# Substitutions in a minibinder against a carboxypeptidase regulatory-like domain

The target is a carboxypeptidase regulatory-like domain-containing protein from Cytophagales. Its site spans strands bearing R46, I48, N53, L82, Y84 and S94, plus loops bearing M91, F92, K114 and K117.

Target sequence: MFKKVIYTLVALLGFTLCTQAQTAPQSIITGKITDENGTAIKAKIRLIDVAENKVIGEVNETTPSKEHHFEFKGNYQEGKYLMYVSAAGYMFYSTYIALDYSEKTPKILNIRLKKLK

Starting binder, 84 residues: SEENKRLMRRFIRRARRLLRQARNGEVSEEEGEELLQEISEDFFALIPDEAFGANNSDGELMSLFIEFLGIVIEIREALEEMAQ

Computed backbone of the complex, before any changes:
């Protein structure tokens, strides 16, 4: 009796530790890039890992569609990220992105760019 | 190059000065947006495209870039508060 309970508890602990030992689950960051009127813009996007001090993703030109203009998909560590968006004739845009393993994926970011004056 | 980093630090200082001015109401929203655009264009002109490559080993350049973008986010937040 006790041996079966201990084995079951050890298996549950082992399963929990295995899920805790995963470095990163898959994360998806996606959304749309538009002008102030909501019209799609072809843009360049860089995703920066602030803690690792490096670019970890790049979209050289967004592909306008009904649902998503860009997608970053990877096993990203929890933490602070920075998205940098540029397009010819528009002011650049940057924003922080917080990734948390407990949050639902995809993380959706809809960005409106201001025209250069 | 080390010269580019010195100039990047100079533009970072100018951006921090603009942030203080925006927070203190010393510039209008329109003036602040115009100054921010000028500072940002000059700053980004100093950064070669290869600095964004996956194999970039120059950590200080990327740190300066990240620092500048953080300041820009704060400036825009301050200017948006003025528009309310």
């Amino acid at each position: 009796m006790f041996k079966k309970v201990i084995y079951t508890l050890v298996a549950l602990l082992g399963f929990t530790l295995c899920t805790q030992a995963q470095t990163a689950p898959q994360s998806i960051i996606t959304g749309k890039i538009t002008d102030e009127n909501g019209t799609a813009i072809k843009a360049k996007i860089r995703l920066i890992d602030v803690a690792e001090n490096k670019v970890i993703g790049e979209v050289n030109e967004t592909t306008p569609s009904k649902e998503h203009h860009f997608e970053f998909k990877g096993n990203y560590q929890e933490g602070k990220y920075l998205m940098y968006v540029s397009a010819a004739g528009y002011m650049f845009y940057s924003t922080y992105i917080a990734l948390d393993y407990s949050e639902k994926t995809p993380k959706i970011l809809n960005i409106r760019l201001k025209k250069l004056k | 190059s080390e010269e580019n980093k010195r100039l990047m630090r100079r533009f970072i200082r100018r951006a921090r000065r603009l942030l203080r001015q925006a927070r203190n109401g010393e510039v209008s929203e329109e003036e602040g947006e115009e100054l921010l655009q000028e500072i940002s264009e000059d700053f980004f002109a100093l950064i070669p495209d290869e600095a964004f490559g996956a194999n970039n080993s120059d950590g200080e350049l990327m740190s300066l870039f990240i620092e500048f973008l953080g300041i820009v986010i704060e400036i825009r937040e301050a200017l948006e508060e003025m528009a309310q």

All structures are computed, and each outcome is inferred from a model's assessment of the interface rather than measured. Each candidate is compared with the template, the best design so far. Substitutions are always in the binder.

## E to D at position 31, I to V at 66

E31 has no steady contact, while I66 in helix 3 rests on target I48, V50 and N53. What does shortening both do?

Predicted binding is essentially unchanged. V66 only grazes those partners, and binder G59 and S63 lose their hydrogen bonds to N53, apparently at little cost.

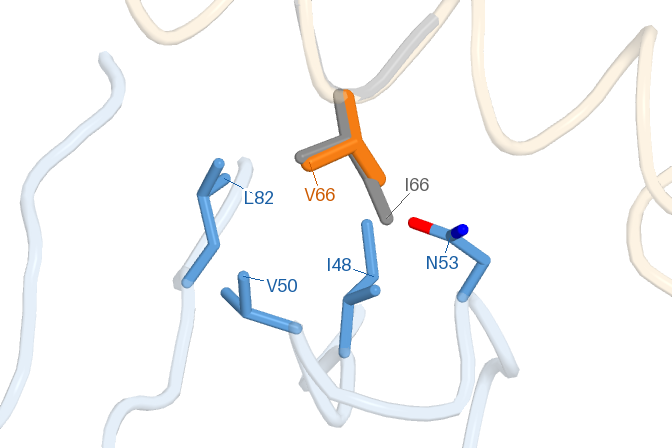
I to V at position 66 beside target I48, V50, N53 and L82, with the old side chain gray, the new orange and the target blue. Only one of the repeated predictions is pictured each time, with dashes for its possible hydrogen bonds; a bond that most other predictions lack is treated as absent in the text.

## Q to L at position 37, M to I at 62, I to P at 73

Q37 touches target M91 and L116, M62 meets N53, and I73 covers S94, T95 and Y96. How does this candidate rank?

It ranks worse. L37 and I62 keep their partners, but P73 merely brushes S94, and the N53 hydrogen bonds disappear. Proline may distort helix 3.

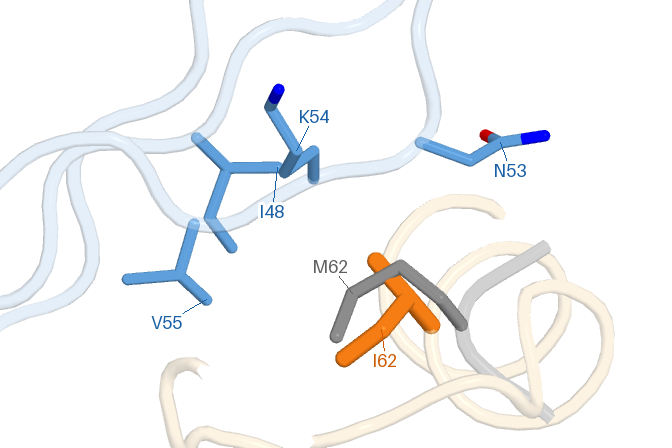
M to I at position 62, with target I48, N53, K54 and V55.

## Q to K at position 37, I to L at 66, G to A at 70

Q37 lies against target M91 and L116, I66 against I48, V50 and N53, and G70 skims Y96. What follows?

The modelled interaction gets much weaker. L66 loses V50 and the backbone hydrogen bonds to N53 go, but these modest changes hardly explain the drop.

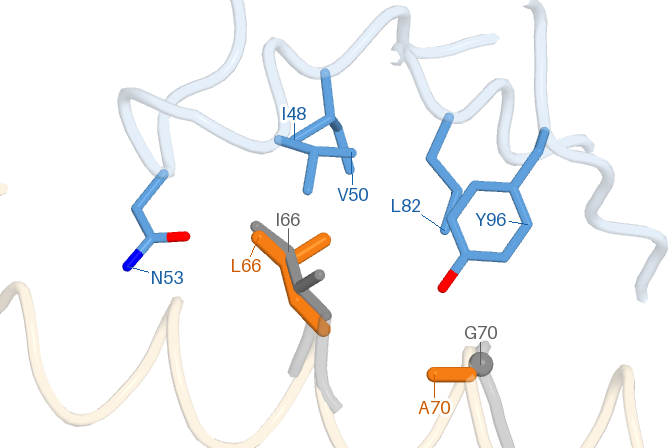
I to L at position 66 and G to A at 70, with target I48, V50, N53, L82 and Y96.

## E to K at position 33, S to L at 40, F to V at 52, M to Y at 62

E33 forms a salt bridge with target K114, S40 touches F92, loop residue F52 meets R46 and V55, and M62 meets N53. How does the candidate fare?

Predicted binding is greatly reduced, with no reliable placement. Repulsion between K33 and K114 is one possible cause.

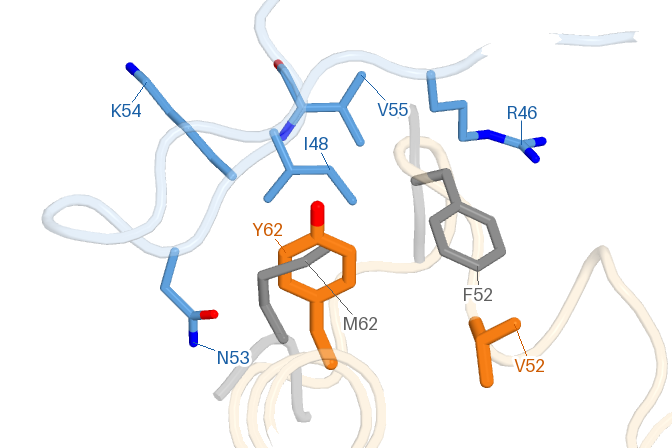
M to Y at position 62 and F to V at 52, with target R46, I48, N53, K54 and V55.

## S to F at position 40, F to M at 52, L to K at 69, R to F at 76

S40 and F52 touch target F92 and R46/V55 respectively. L69 sits among target L82, Y84, F92 and S94, and R76 hydrogen-bonds to the F92 backbone. What happens?

The candidate ranks far worse and cannot be docked with confidence. K69 would bring charge into a largely nonpolar patch, a plausible liability.

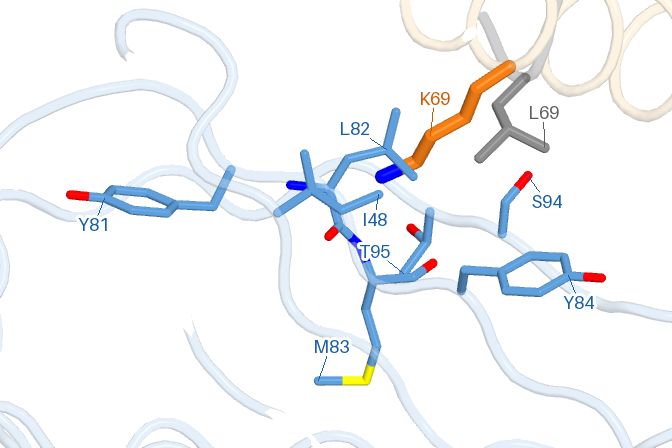
L to K at position 69, overlaid on the template's pose, with target I48, Y81, L82, M83, Y84, S94 and T95.

## M to R at position 62, L to R at 69, I to L at 73, R to S at 76

These helix 3 residues run from target N53, across L82 and Y84, to Y96 and F92. What does replacing them do?

It is predicted to impair binding severely, leaving the pose uncertain. Charge at 69 is again a suspect, though untested alone.

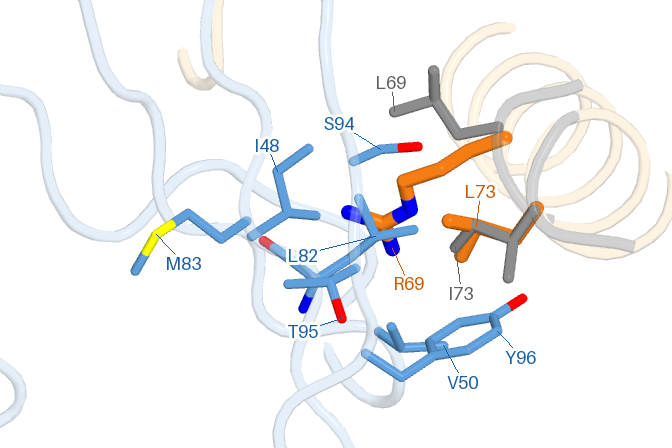
L to R at position 69 and I to L at 73, overlaid on the template's pose, with target I48, V50, L82, M83, S94, T95 and Y96.

## F to Y at position 52, I to V at 66

F52 leans on target R46 and V55, and I66 on I48, V50 and N53. Does the ranking move?

It stays about level. Y52 touches Y84 and gains a backbone hydrogen bond to R46, perhaps offsetting the looser V66 and lost N53 bonds.

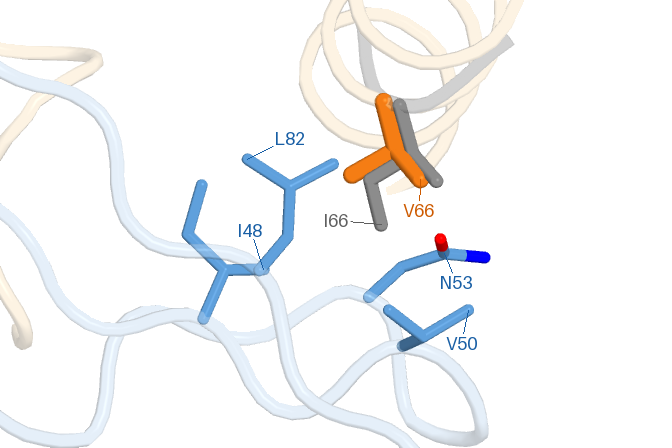
I to V at position 66, with target I48, V50, N53 and L82.

## E to P at position 33, F to N at 65, I to L at 66

E33 pairs with target K114, F65 covers I48 and Y84, and I66 adjoins I48, V50 and N53. What is the effect?

Predicted binding is reduced. L66 trades V50 for L82, while P33 and N65 make no steady contact. Losing both a salt bridge and aromatic packing probably outweighs gains elsewhere.

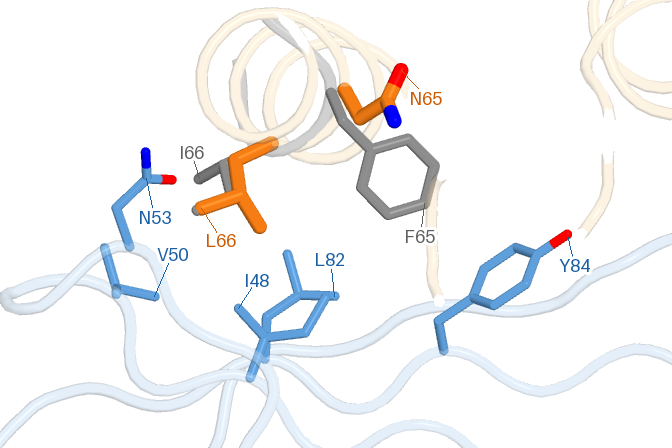
I to L at position 66 and F to N at 65, with target I48, V50, N53, L82 and Y84.

## E to Y at position 30, F to I at 44, R to L at 76

In helix 2, E30 grazes target K117 and F44 contacts Y84 and F92. R76 bonds to the F92 backbone. How does this compare?

It is inferior by the score. Y30 settles against K117 and I44 keeps both partners, but leucine's side chain cannot donate the hydrogen bond at 76, a likely cost.

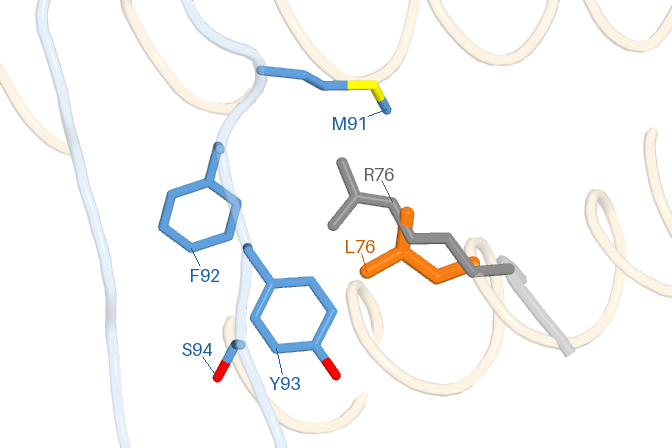
R to L at position 76, with target M91, F92, Y93 and S94.

## E to M at position 41, M to Q at 62, I to F at 73

E41 brushes target L116, M62 meets N53, and I73 lies across S94, T95 and Y96. What results?

The modelled interaction gets far weaker, and no dependable pose emerges. The bulky F73 may crowd the strand.

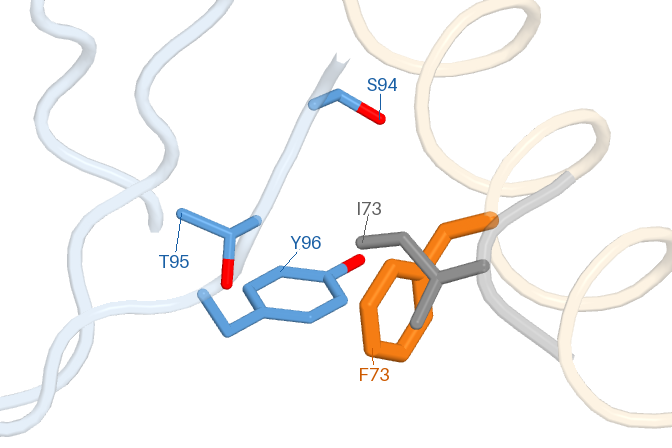
I to F at position 73, with target S94, T95 and Y96.

## E to L at position 29, S to G at 40, F to Y at 52, I to A at 73

E29 has no steady partner. S40 touches target F92, F52 touches R46 and V55, and I73 spans S94 to Y96. Where does this candidate land?

It ranks better and becomes the template. A73 contacts Y96 and makes a backbone hydrogen bond to S94, Y52 meets Y84, and binder D49 pairs with target K44 and R46. Smaller residues at 40 and 73 may let the helices sit closer, though neither is tested alone.

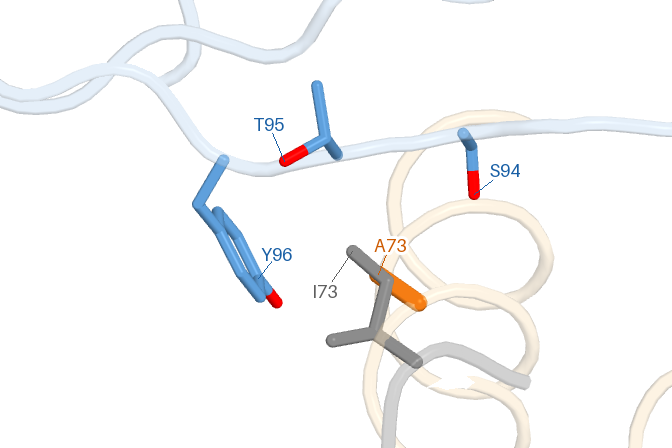
I to A at position 73, with target S94, T95 and Y96.

## E to L at position 33, A to D at 54

E33 has its salt bridge to target K114, and loop residue A54 contacts target V55 and E58. What changes?

Predicted binding is improved, and both substitutions carry forward. L33 nestles against M91 and K114, while D54 only skims V55 and binder D49 loses its salt bridges. Added nonpolar contact may explain the gain.

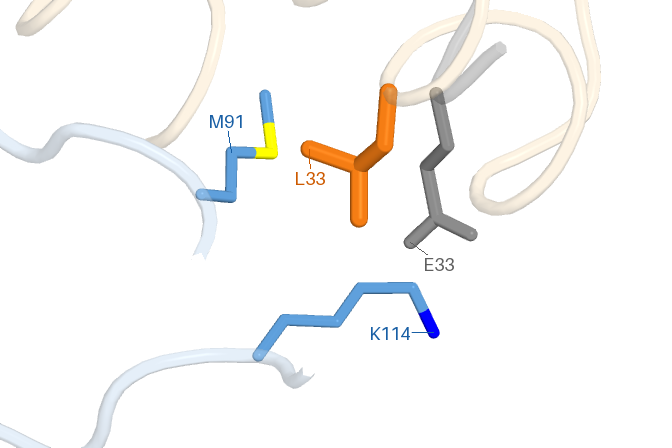
E to L at position 33, with target M91 and K114.

## N to R at position 24, F to I at 44, I to V at 66

N24 in helix 1 has no steady contact, F44 meets target Y84 and F92, and I66 sits by N53. Is there a difference?

Hardly any, by the score. R24 stays unengaged, I44 keeps both partners, and V66 touches V50 and N53. The backbone hydrogen bonds to N53 again seem dispensable.

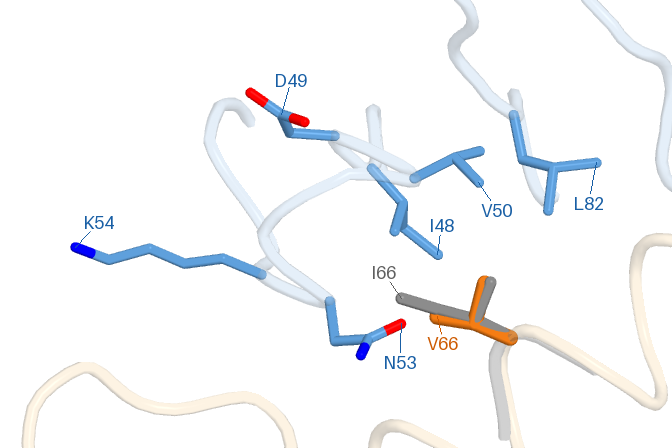
I to V at position 66, with target I48, D49, V50, N53, K54 and L82.

## L to T at position 36, Y to F at 52, L to I at 69

L36 contacts target M91 and F92, Y52 contacts R46, and L69 contacts L82, Y84 and S94. How does the interface respond?

The modelled interaction holds steady. T36 loses M91, but F52 keeps R46 and I69 keeps L82 and Y84, suggesting that similar side chains suffice at 52 and 69.

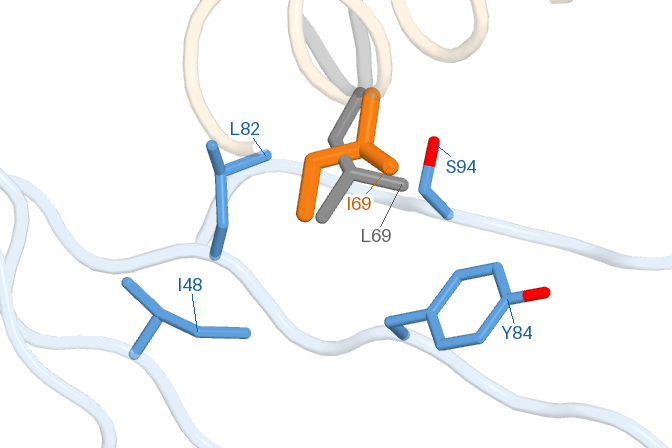
L to I at position 69, with target I48, L82, Y84 and S94.

## F to I at position 44, D to E at 49, V to S at 72

F44 touches target Y84 and F92, binder loop residue D49 lacks a steady partner, and V72 touches F92. What is the outcome?

These substitutions are predicted to improve binding, and join the template. I44 and S72 keep their partners, while E49 forms salt bridges with target K44 and R46. Glutamate's longer reach is a plausible reason, though not isolated.

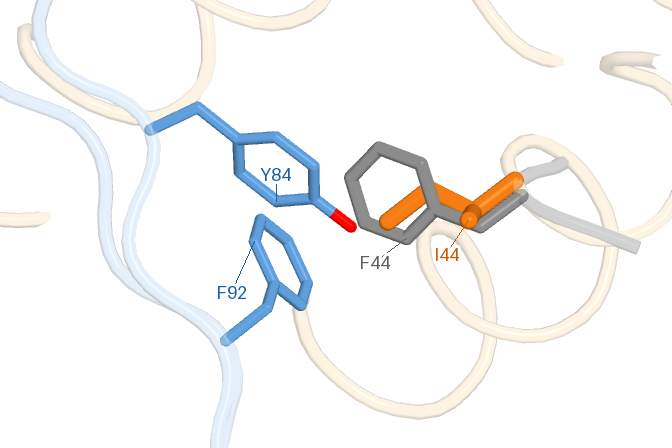
F to I at position 44, with target Y84 and F92.

## L to T at position 33, L to D at 36, G to R at 70, R to H at 76

L33 rests on target M91 and K114, and L36 on F92. G70 skims L82 and Y96, and R76 engages F92 and Y93. How does this rank?

Far worse. The pose shifts, R70 meets Y96, H76 bonds to the S94 backbone, and salt bridges to K117 vanish. T33 and D36 lose steady contact, probably because they suit the nonpolar loop poorly.

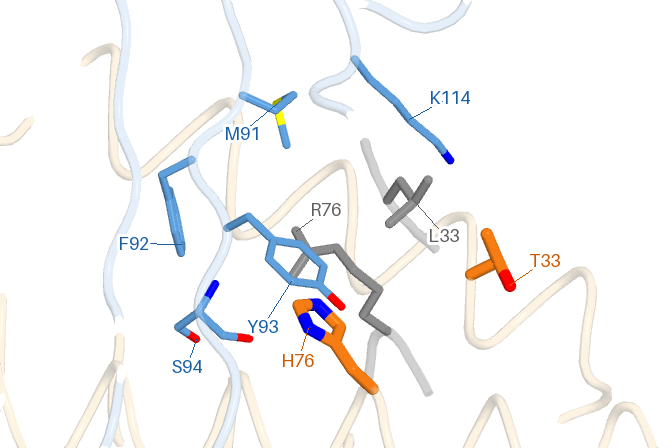
R to H at position 76 and L to T at 33, with target M91, F92, Y93, S94 and K114.

## The resulting design

The best design ranks far better than the start and has a confidently predicted interface. It carries L29, L33, G40, I44, E49, Y52, D54, S72 and A73.

Final sequence: SEENKRLMRRFIRRARRLLRQARNGEVSLEEGLELLQEIGEDFIALIPEEAYGDNNSDGELMSLFIEFLGISAEIREALEEMAQ

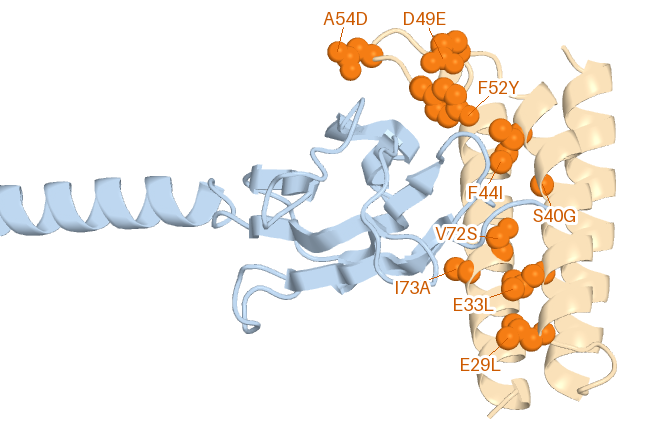
The final complex, with the target pale blue, the binder pale orange and the changed side chains as orange spheres.

## What this target wants

The predictions favor a nonpolar core, with binder F65, I66 and L69 over target I48, L82 and Y84, and binder L33, L36, I44 and F68 around target M91 and F92. Valine at 66 and isoleucine at 69 appear tolerated.

At the edges, they favor acidic E49 facing target K44 and R46, E30 and E34 facing target K117, an aromatic at 52, and R76 bonding to the target F92 backbone. Small residues appear to suit 40 and 73.

They disfavor candidates with charge at 36 or 69, proline in the contacting helices, bulk at 40, 70 or 73, or loss of F65 or R76. Because substitutions came in groups, these individual preferences remain inferences.